Designing an antibody against the rice SWI3C SWIRM domain

The target was the SWIRM domain of a rice homolog of the SWI/SNF complex subunit SWI3C: HVVPKHSDWFSPGIVHRLERQVVPQFFSGKSPGNTPEKYMLLRNKVIAKYLENPSKRLAFAECQGLVANTAELYDLSRIVRFLDTWGIINYLASGSVHRG

The starting binder was an antibody Fv: VH: QITLKESGPTLVKPTQTLTLTCTFSGFSVDDRFINESWIRQPPGKALEWLALIPLKSSNKNNPSLKSRLTVTKDTSKNQVVLTMTNMDPVDTATYYCARGILFFYLDYWGQGTLVTVSS VL: DIQMTQSPSSLSTSVGDRVTITCRASQGILAFLAWYQQKPGKAPKLLIYEVTTLHSGVASRFSGSGSGTDFTFTISSLQPEDVATYFCQQGYRHLTTFGQGTKLEIK

Computed backbone of the complex, before any changes:
């Protein structure tokens, strides 16, 4: 599993300030049940699922089971798109399109 | 199939240096999201983490053993090596290598090797 | 240094019983906690990571909960093959530590 150099800031153990723009309500302090900790746990679930088979592209459709209700699907889709765009997931996976 | 295999001496005299090698199969240690750890367990006692070996940053050594530990990664051989100086009978333990995912979740372990330190 | 304290240190119970093991961190570790099973003479096996997520191939009778400093591991219905020692592990930031273990036996 390889990530590009422009994603060297990423660490699964912290939430970088670049991530706060992905789902801002998790970082406002005013949305009960939406916390930075919940964001980090969900983000890490996506990464963990990708790492089960990093040679294959992980699409949003395959991640939908990571959340219990449809209200959370919007947040999940933004997280998957962010990780994919930065090459934290899917960078060299089969079936991926290089965007850059 | 993912496998990890520890190799090295099983008997070491006090003051000698222990060198253990872990050989990985089924995945590459040249992966930023996968790192390797050495853990030991004295007979009948708790697990003690020794070191974590990330690809792109400094190794993290247990502070209580920091000066005694050296770990290196050889991506071409798919191996990690632990060197521990000034061995003492209290260092008698089973030594494990393990694969870390998302930093510290140790999802695959070697079978371990018992190292006995006695004169 | 973050200390992990497990309770109880040993437990003896019957097949079919619900088993609960707790792990307390000396400071907040968010959700960076895993549970391992170790049978005699064998290496530990990862059961649960990130507090609640079952590792691939792990039976659904195992579960985890908690956050911050207080964490719980549960076996919903004890089976004979679950006789083992169970460890929690924290990985907050750069240093990892293990709990002292809980030895689980069947009466």

The site combined a helical face of the target (E37, L41, L42, N44, K45, I47, A48, K49, L51, E52 and L66) with loop residues H1, V3, D8, F10, P12, G13 and I88. Numbering is sequential along each chain, and binder residues are marked heavy or light.

Every structure here, and every gain, loss or tie, was a computational estimate rather than a measurement. A script chose the swaps, and each variant was built on and compared with the best design so far, the incumbent. The starting design had no reliable pose on the target, so its residues had no contacts to describe.

The first variant was heavy R32K + light Y49M, in CDR-H1 and the light framework. With these swaps, the complex was predicted to form about as readily. Lysine kept the positive charge and methionine gave up an aromatic ring, but the pose stayed uncertain, and neither was kept.

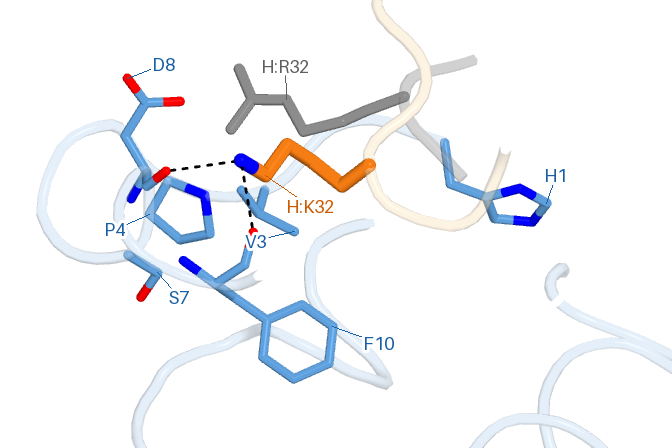
Heavy R32K, with the old side chain gray, the new one orange, and target residues including H1, V3 and D8 blue. The close-ups each come from a single predicted structure, whose polar contacts are dashed; some don't hold up in repeat predictions, and the text doesn't count them.

Heavy D30S + heavy L102F removed a charge from CDR-H1 and put a ring into CDR-H3. Against the target, this made for an essentially unchanged binder in the prediction. Heavy F102 rested on target P12, while heavy S30 found no consistent partner. The starting design remained the incumbent.

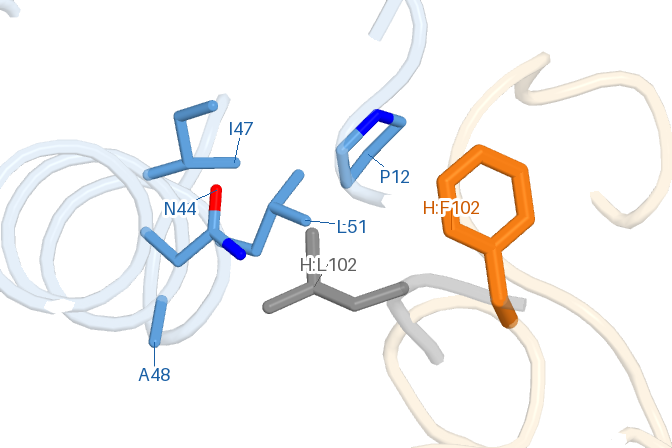
Heavy L102F beside target P12, N44, I47, A48 and L51.

Heavy F33A + light E50M cut a CDR-H1 ring down to a methyl group and removed an acid from CDR-L2. The pair left predicted affinity about where it was and was set aside. No dependable pose emerged to explain why.

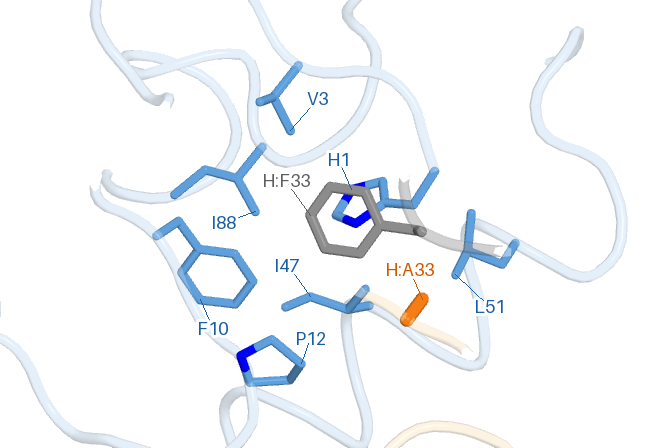
Heavy F33A among target V3, F10, P12 and I88.

Heavy F33W enlarged that same ring. With this swap alone, the modelled interaction was undermined. The pose was still unresolved, so contacts offered no reason.

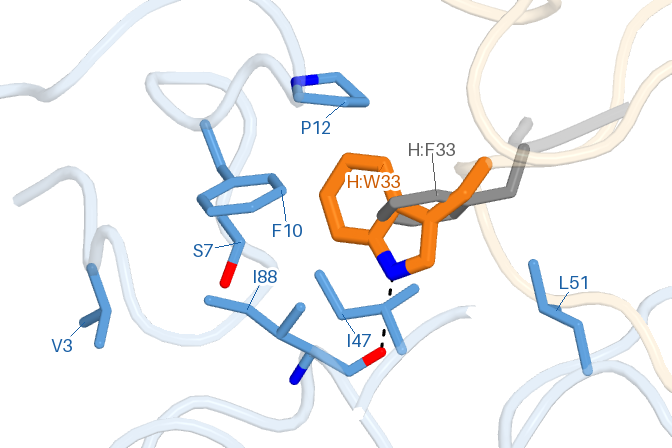
Heavy F33W among target V3, S7, F10 and P12.

Heavy F33Y + heavy L102W added a hydroxyl in CDR-H1 and a bulky indole in CDR-H3. The complex was predicted to form less readily. There was no trustworthy pose, and neither swap could be singled out.

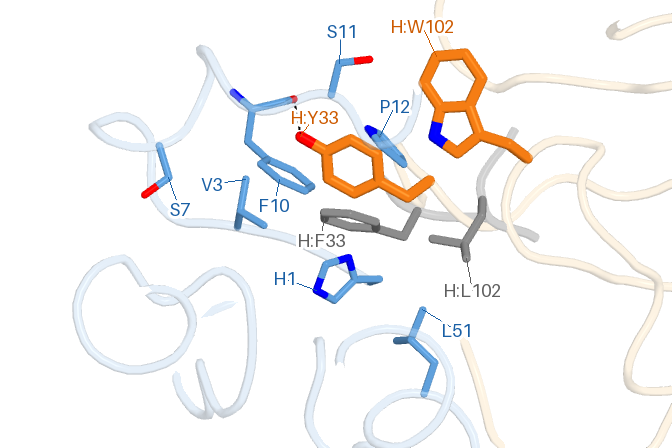
Heavy F33Y + heavy L102W near target F10, S11, P12 and L51.

Heavy D31N turned a CDR-H1 acid into its neutral amide. It made for a binder expected to be about as good, and the incumbent stayed. Heavy N31 lay against target H1 and hydrogen-bonded to its backbone, a kind of contact that needs no charge.

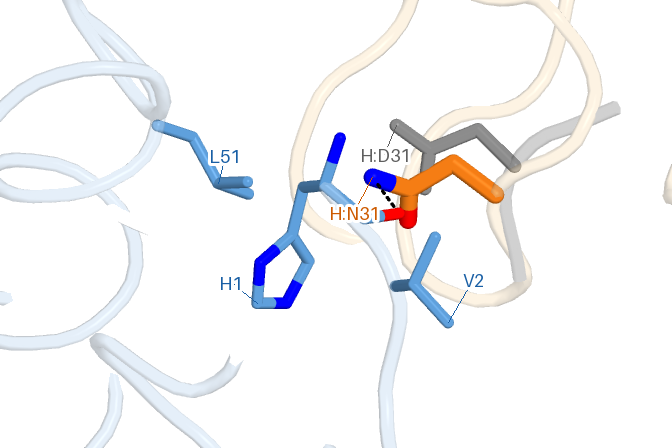
Heavy D31N beside target H1, V2 and L51.

Heavy F33W + heavy K60H paired the tryptophan with a lysine-to-histidine swap in CDR-H2. This weakened predicted affinity, as the tryptophan alone had. Again the pose was too uncertain to interpret.

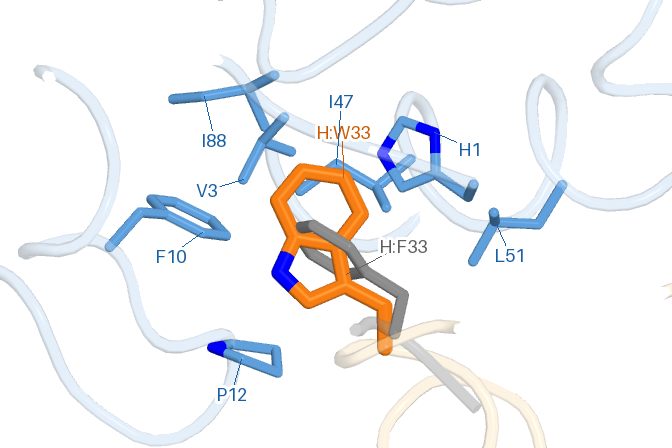
Heavy F33W among target H1, V3, F10 and P12.

Light L30T + light F32L made CDR-L1 less bulky and more polar. Due to this pair, the modelled interaction was reinforced, and the variant became the incumbent. The antibody now had a defined pose, with light L32 against target L41 and light T30 making no lasting contact. Smaller side chains may have let the loop settle against the helix, though the swaps were never tested separately.

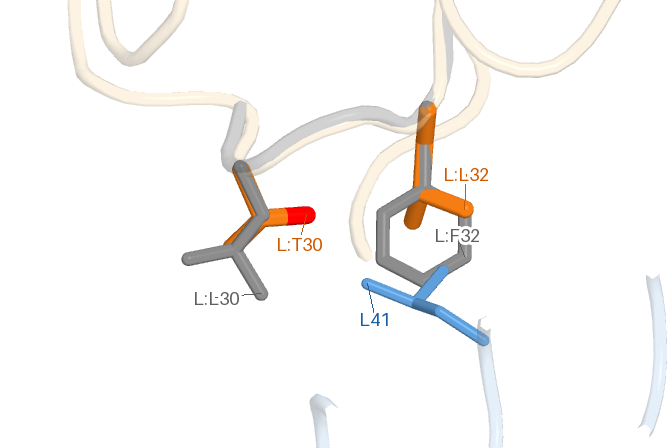
Light L30T + light F32L near target L41, with the old binder overlaid on the new pose.

Heavy L102F + light V51L enlarged two hydrophobic residues. Heavy L102 had touched target N44 and A48, while light V51, in CDR-L2, had no regular partner. Upon these swaps, the computed complex formed less readily, and its pose became uncertain again. Extra bulk may have disturbed the fit, but heavy L102F had been part of a neutral pair earlier, so the cause was unclear.

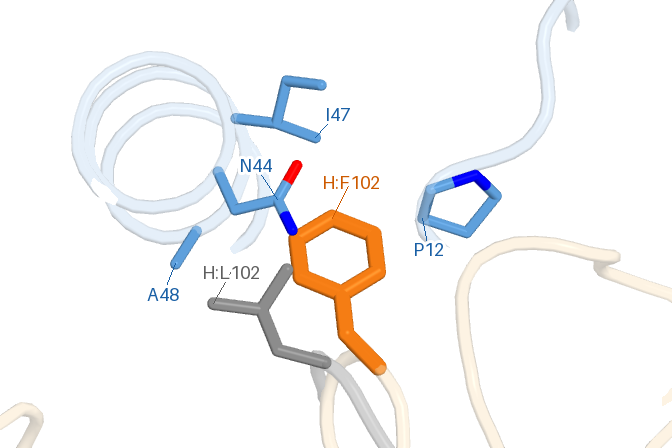
Heavy L102F beside target P12, N44, I47 and A48.

Next came heavy F33W + light T52D. Heavy F33 had sat in a largely hydrophobic patch of target H1, V3, F10, P12, I47 and I88, and light T52, in CDR-L2, had hydrogen-bonded to target K45. The pair made for a far better predicted binder and was carried forward.

Light D52 formed a salt bridge with target K45, and heavy W33 covered the same patch except target I47. Its neighbors shifted too. Heavy R32 gave up packing on target D8 and hydrogen bonds to the target backbone at D8 and F10, gaining a backbone-to-backbone bond with target H1 and contact with target V3. Heavy I34 reached target L51. Both the charge pairing and the resettled CDR-H1 could have contributed. Since tryptophan had hurt the starting design, any benefit from it probably depended on the altered light chain.

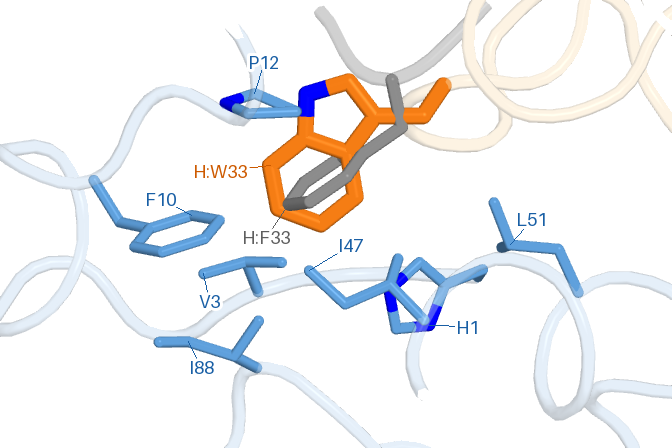
Heavy F33W among target H1, V3, F10, P12 and I88.

Heavy W33F + light T30K put phenylalanine back in that patch and replaced a threonine that had only grazed target E37 and L41. Predicted affinity fell. Heavy F33 added target I47 and L51 to the patch's contacts, but heavy R32 lost its hold on target H1 and V3 and its salt bridge to target D8, bonding instead to the target backbone at S7 and D8. Light K30 merely brushed target L41. Tryptophan's value in this setting may have lain in positioning its neighbor, although the lysine could also have cost something.

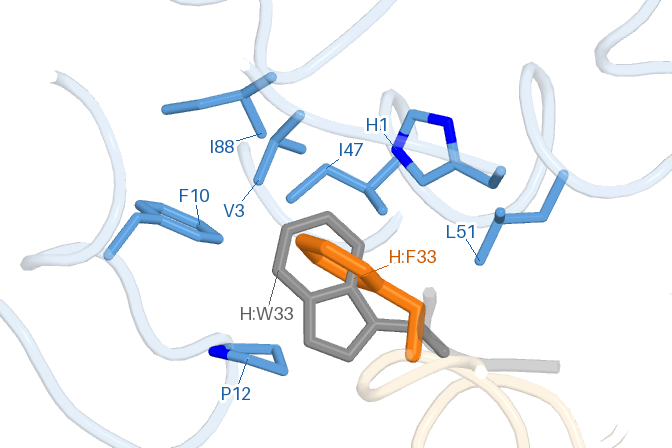
Heavy W33F among target V3, F10, P12, I47 and L51.

Light H55Y changed a CDR-L2 histidine that leaned on target E52. With this swap, the modelled interaction was slightly reinforced, giving a new incumbent. Light Y55 leaned on the same glutamate, while heavy R99 lost a hydrogen bond to that residue's backbone. The larger ring may have fitted a little better, but the contacts did not explain the gain.

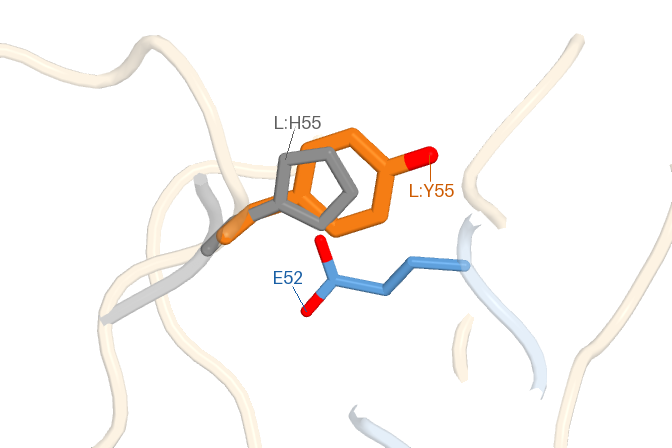
Light H55Y beside target E52.

Heavy R32E + light S56K reversed one charge and added another. Heavy R32 had held target H1 and V3 and formed a salt bridge with target D8, while light S56 had hydrogen-bonded to target E52. The complex was predicted to form far less readily. Heavy E32 only skimmed target F10, and heavy I34, R99 and L102 all lost target L51, although light K56 still bonded to target E52. Putting an acid near target D8 was the likelier cause, but it was not isolated.

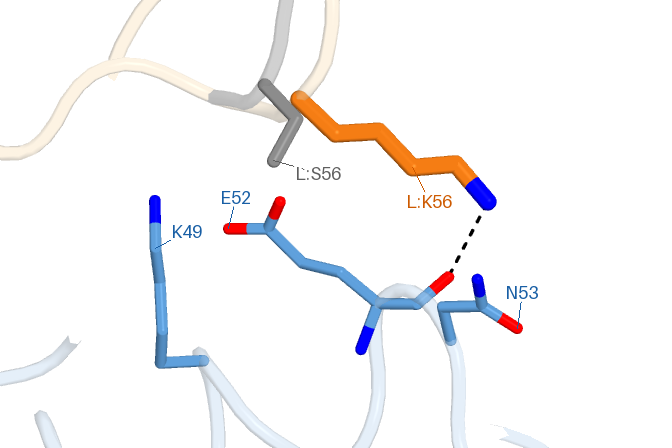
Light S56K beside target K49, E52 and N53.

Heavy D31S + light Y55K replaced an aspartate that touched target H1 and bonded to its backbone, along with the tyrosine on target E52. The predicted result was a roughly unchanged binder, so the incumbent stayed. Heavy S31 preserved the aspartate's contacts, again suggesting that a small polar residue sufficed there. Light K55 hardly reached target E52 and formed no salt bridge, despite the opposite charges.

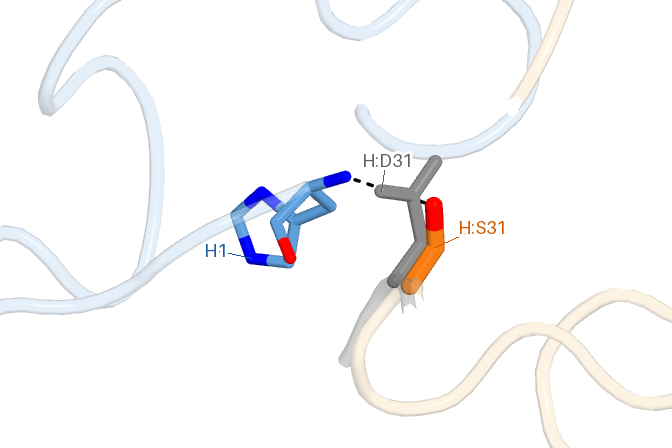
Heavy D31S beside target H1.

Heavy I34V + light Y55K repeated that lysine swap near target E52 and shortened a CDR-H1 isoleucine resting on target L51. This weakened predicted affinity. Both new residues made only glancing contact, and heavy D31 stopped packing against target H1. Because light Y55K had also appeared in a neutral pair, the methyl group lost at heavy position 34 was the more plausible cause.

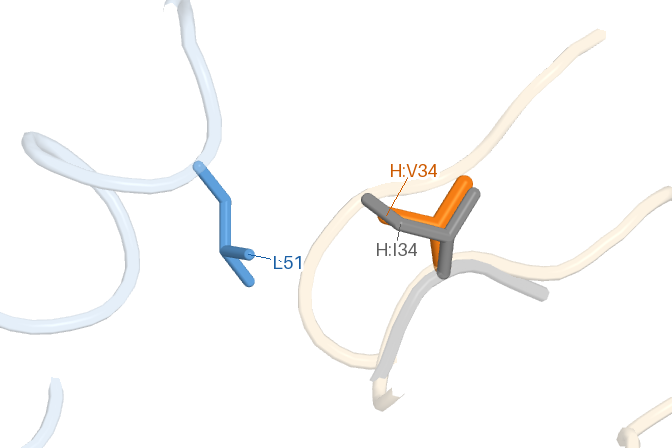
Heavy I34V beside target L51.

Heavy R32H + light E50W replaced the arginine paired with target D8 and a glutamate that lay against target L41 and K45, forming a salt bridge with the latter. Due to these swaps, the modelled interaction was severely undermined. Heavy H32 touched target V3 and hydrogen-bonded to target D8, and light W50 spread over target L41, N44, K45 and A48. Both salt bridges were gone, however, while heavy I34 and R99 lost target L51 and heavy I101 lost target A48. Broader packing apparently could not replace the matched charges.

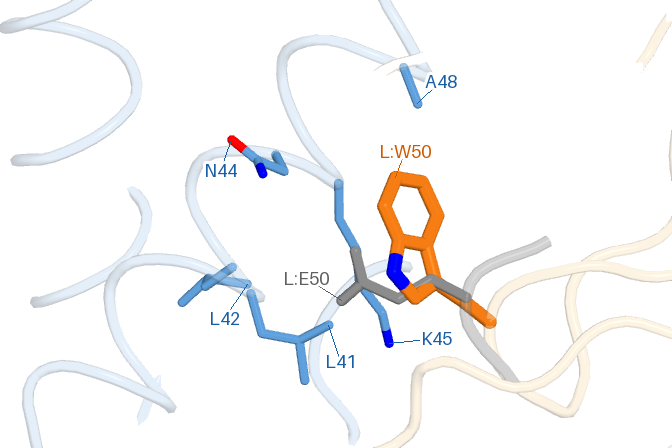
Light E50W beside target L41, L42, N44, K45 and A48.

Heavy D31T + heavy R99Y changed two residues that bonded to the target backbone, the aspartate at H1 and the CDR-H3 arginine at L51. Upon these swaps, the computed complex formed far less readily. No reliable pose remained. Heavy position 31 had tolerated asparagine and serine, so suspicion fell on the tyrosine, though threonine's branched shape could not be cleared.

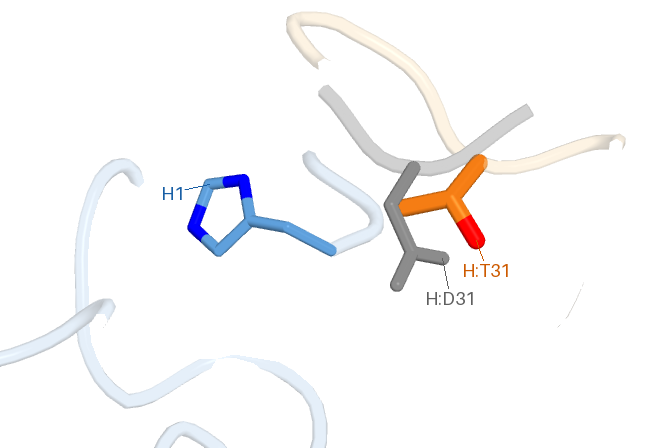
Heavy D31T beside target H1.

Light S56N lengthened a CDR-L2 serine that bonded to target E52 through both backbone and side chain. It made for a worse predicted binder. Light N56 kept only the backbone bond, and heavy W33 traded target H1 for target I47. The short hydroxyl probably had a geometry that the amide could not reproduce.

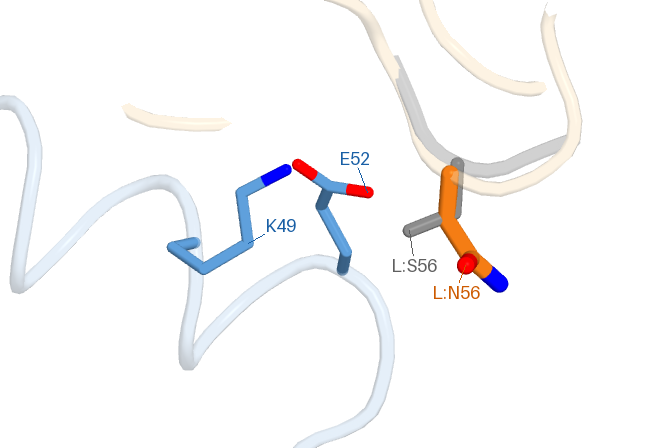
Light S56N beside target K49 and E52.

The best design overall carried heavy F33W + light L30T + light F32L + light T52D + light H55Y. It had a confidently modelled interface and was predicted to bind far better than the start.

Its sequence was: VH: QITLKESGPTLVKPTQTLTLTCTFSGFSVDDRWINESWIRQPPGKALEWLALIPLKSSNKNNPSLKSRLTVTKDTSKNQVVLTMTNMDPVDTATYYCARGILFFYLDYWGQGTLVTVSS VL: DIQMTQSPSSLSTSVGDRVTITCRASQGITALLAWYQQKPGKAPKLLIYEVDTLYSGVASRFSGSGSGTDFTFTISSLQPEDVATYFCQQGYRHLTTFGQGTKLEIK

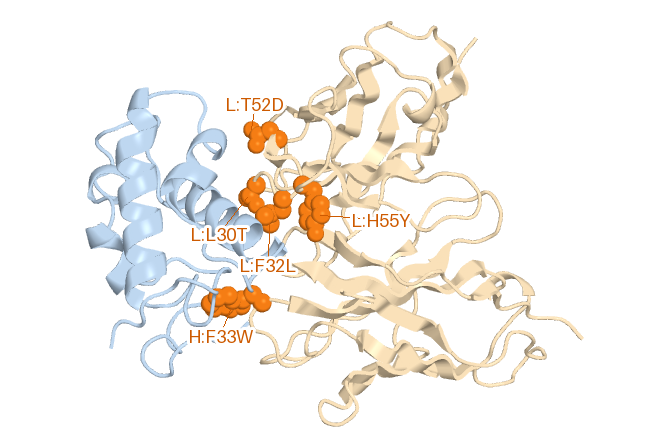
The whole final complex, with the target pale blue, the binder pale orange, and side chains that differ from the start as orange spheres.

On the heavy chain, the predictions favored a hydrophobic center with arginine alongside. Heavy W33 covered target V3, F10, P12 and I88, though it was favored only together with the light-chain swaps. Heavy I34, I101 and L102 supplied aliphatic packing around target A48 and L51, and heavy F103 met target P12. Heavy R32 paired with target D8, heavy R99 bonded to the backbone of target L51, and heavy position 31 appeared to need only a small polar side chain.

On the light chain, they favored acids at positions 50 and 52 around target K45, the smaller threonine and leucine at 30 and 32, and serine at 56 to bond with target E52. Light Y49 also engaged that glutamate, as did position 55, where tyrosine had a slight edge over histidine. Mostly on the evidence of paired swaps, the predictions argued against giving up the charges of heavy R32, heavy R99 or light E50, shortening heavy I34, or enlarging heavy L102.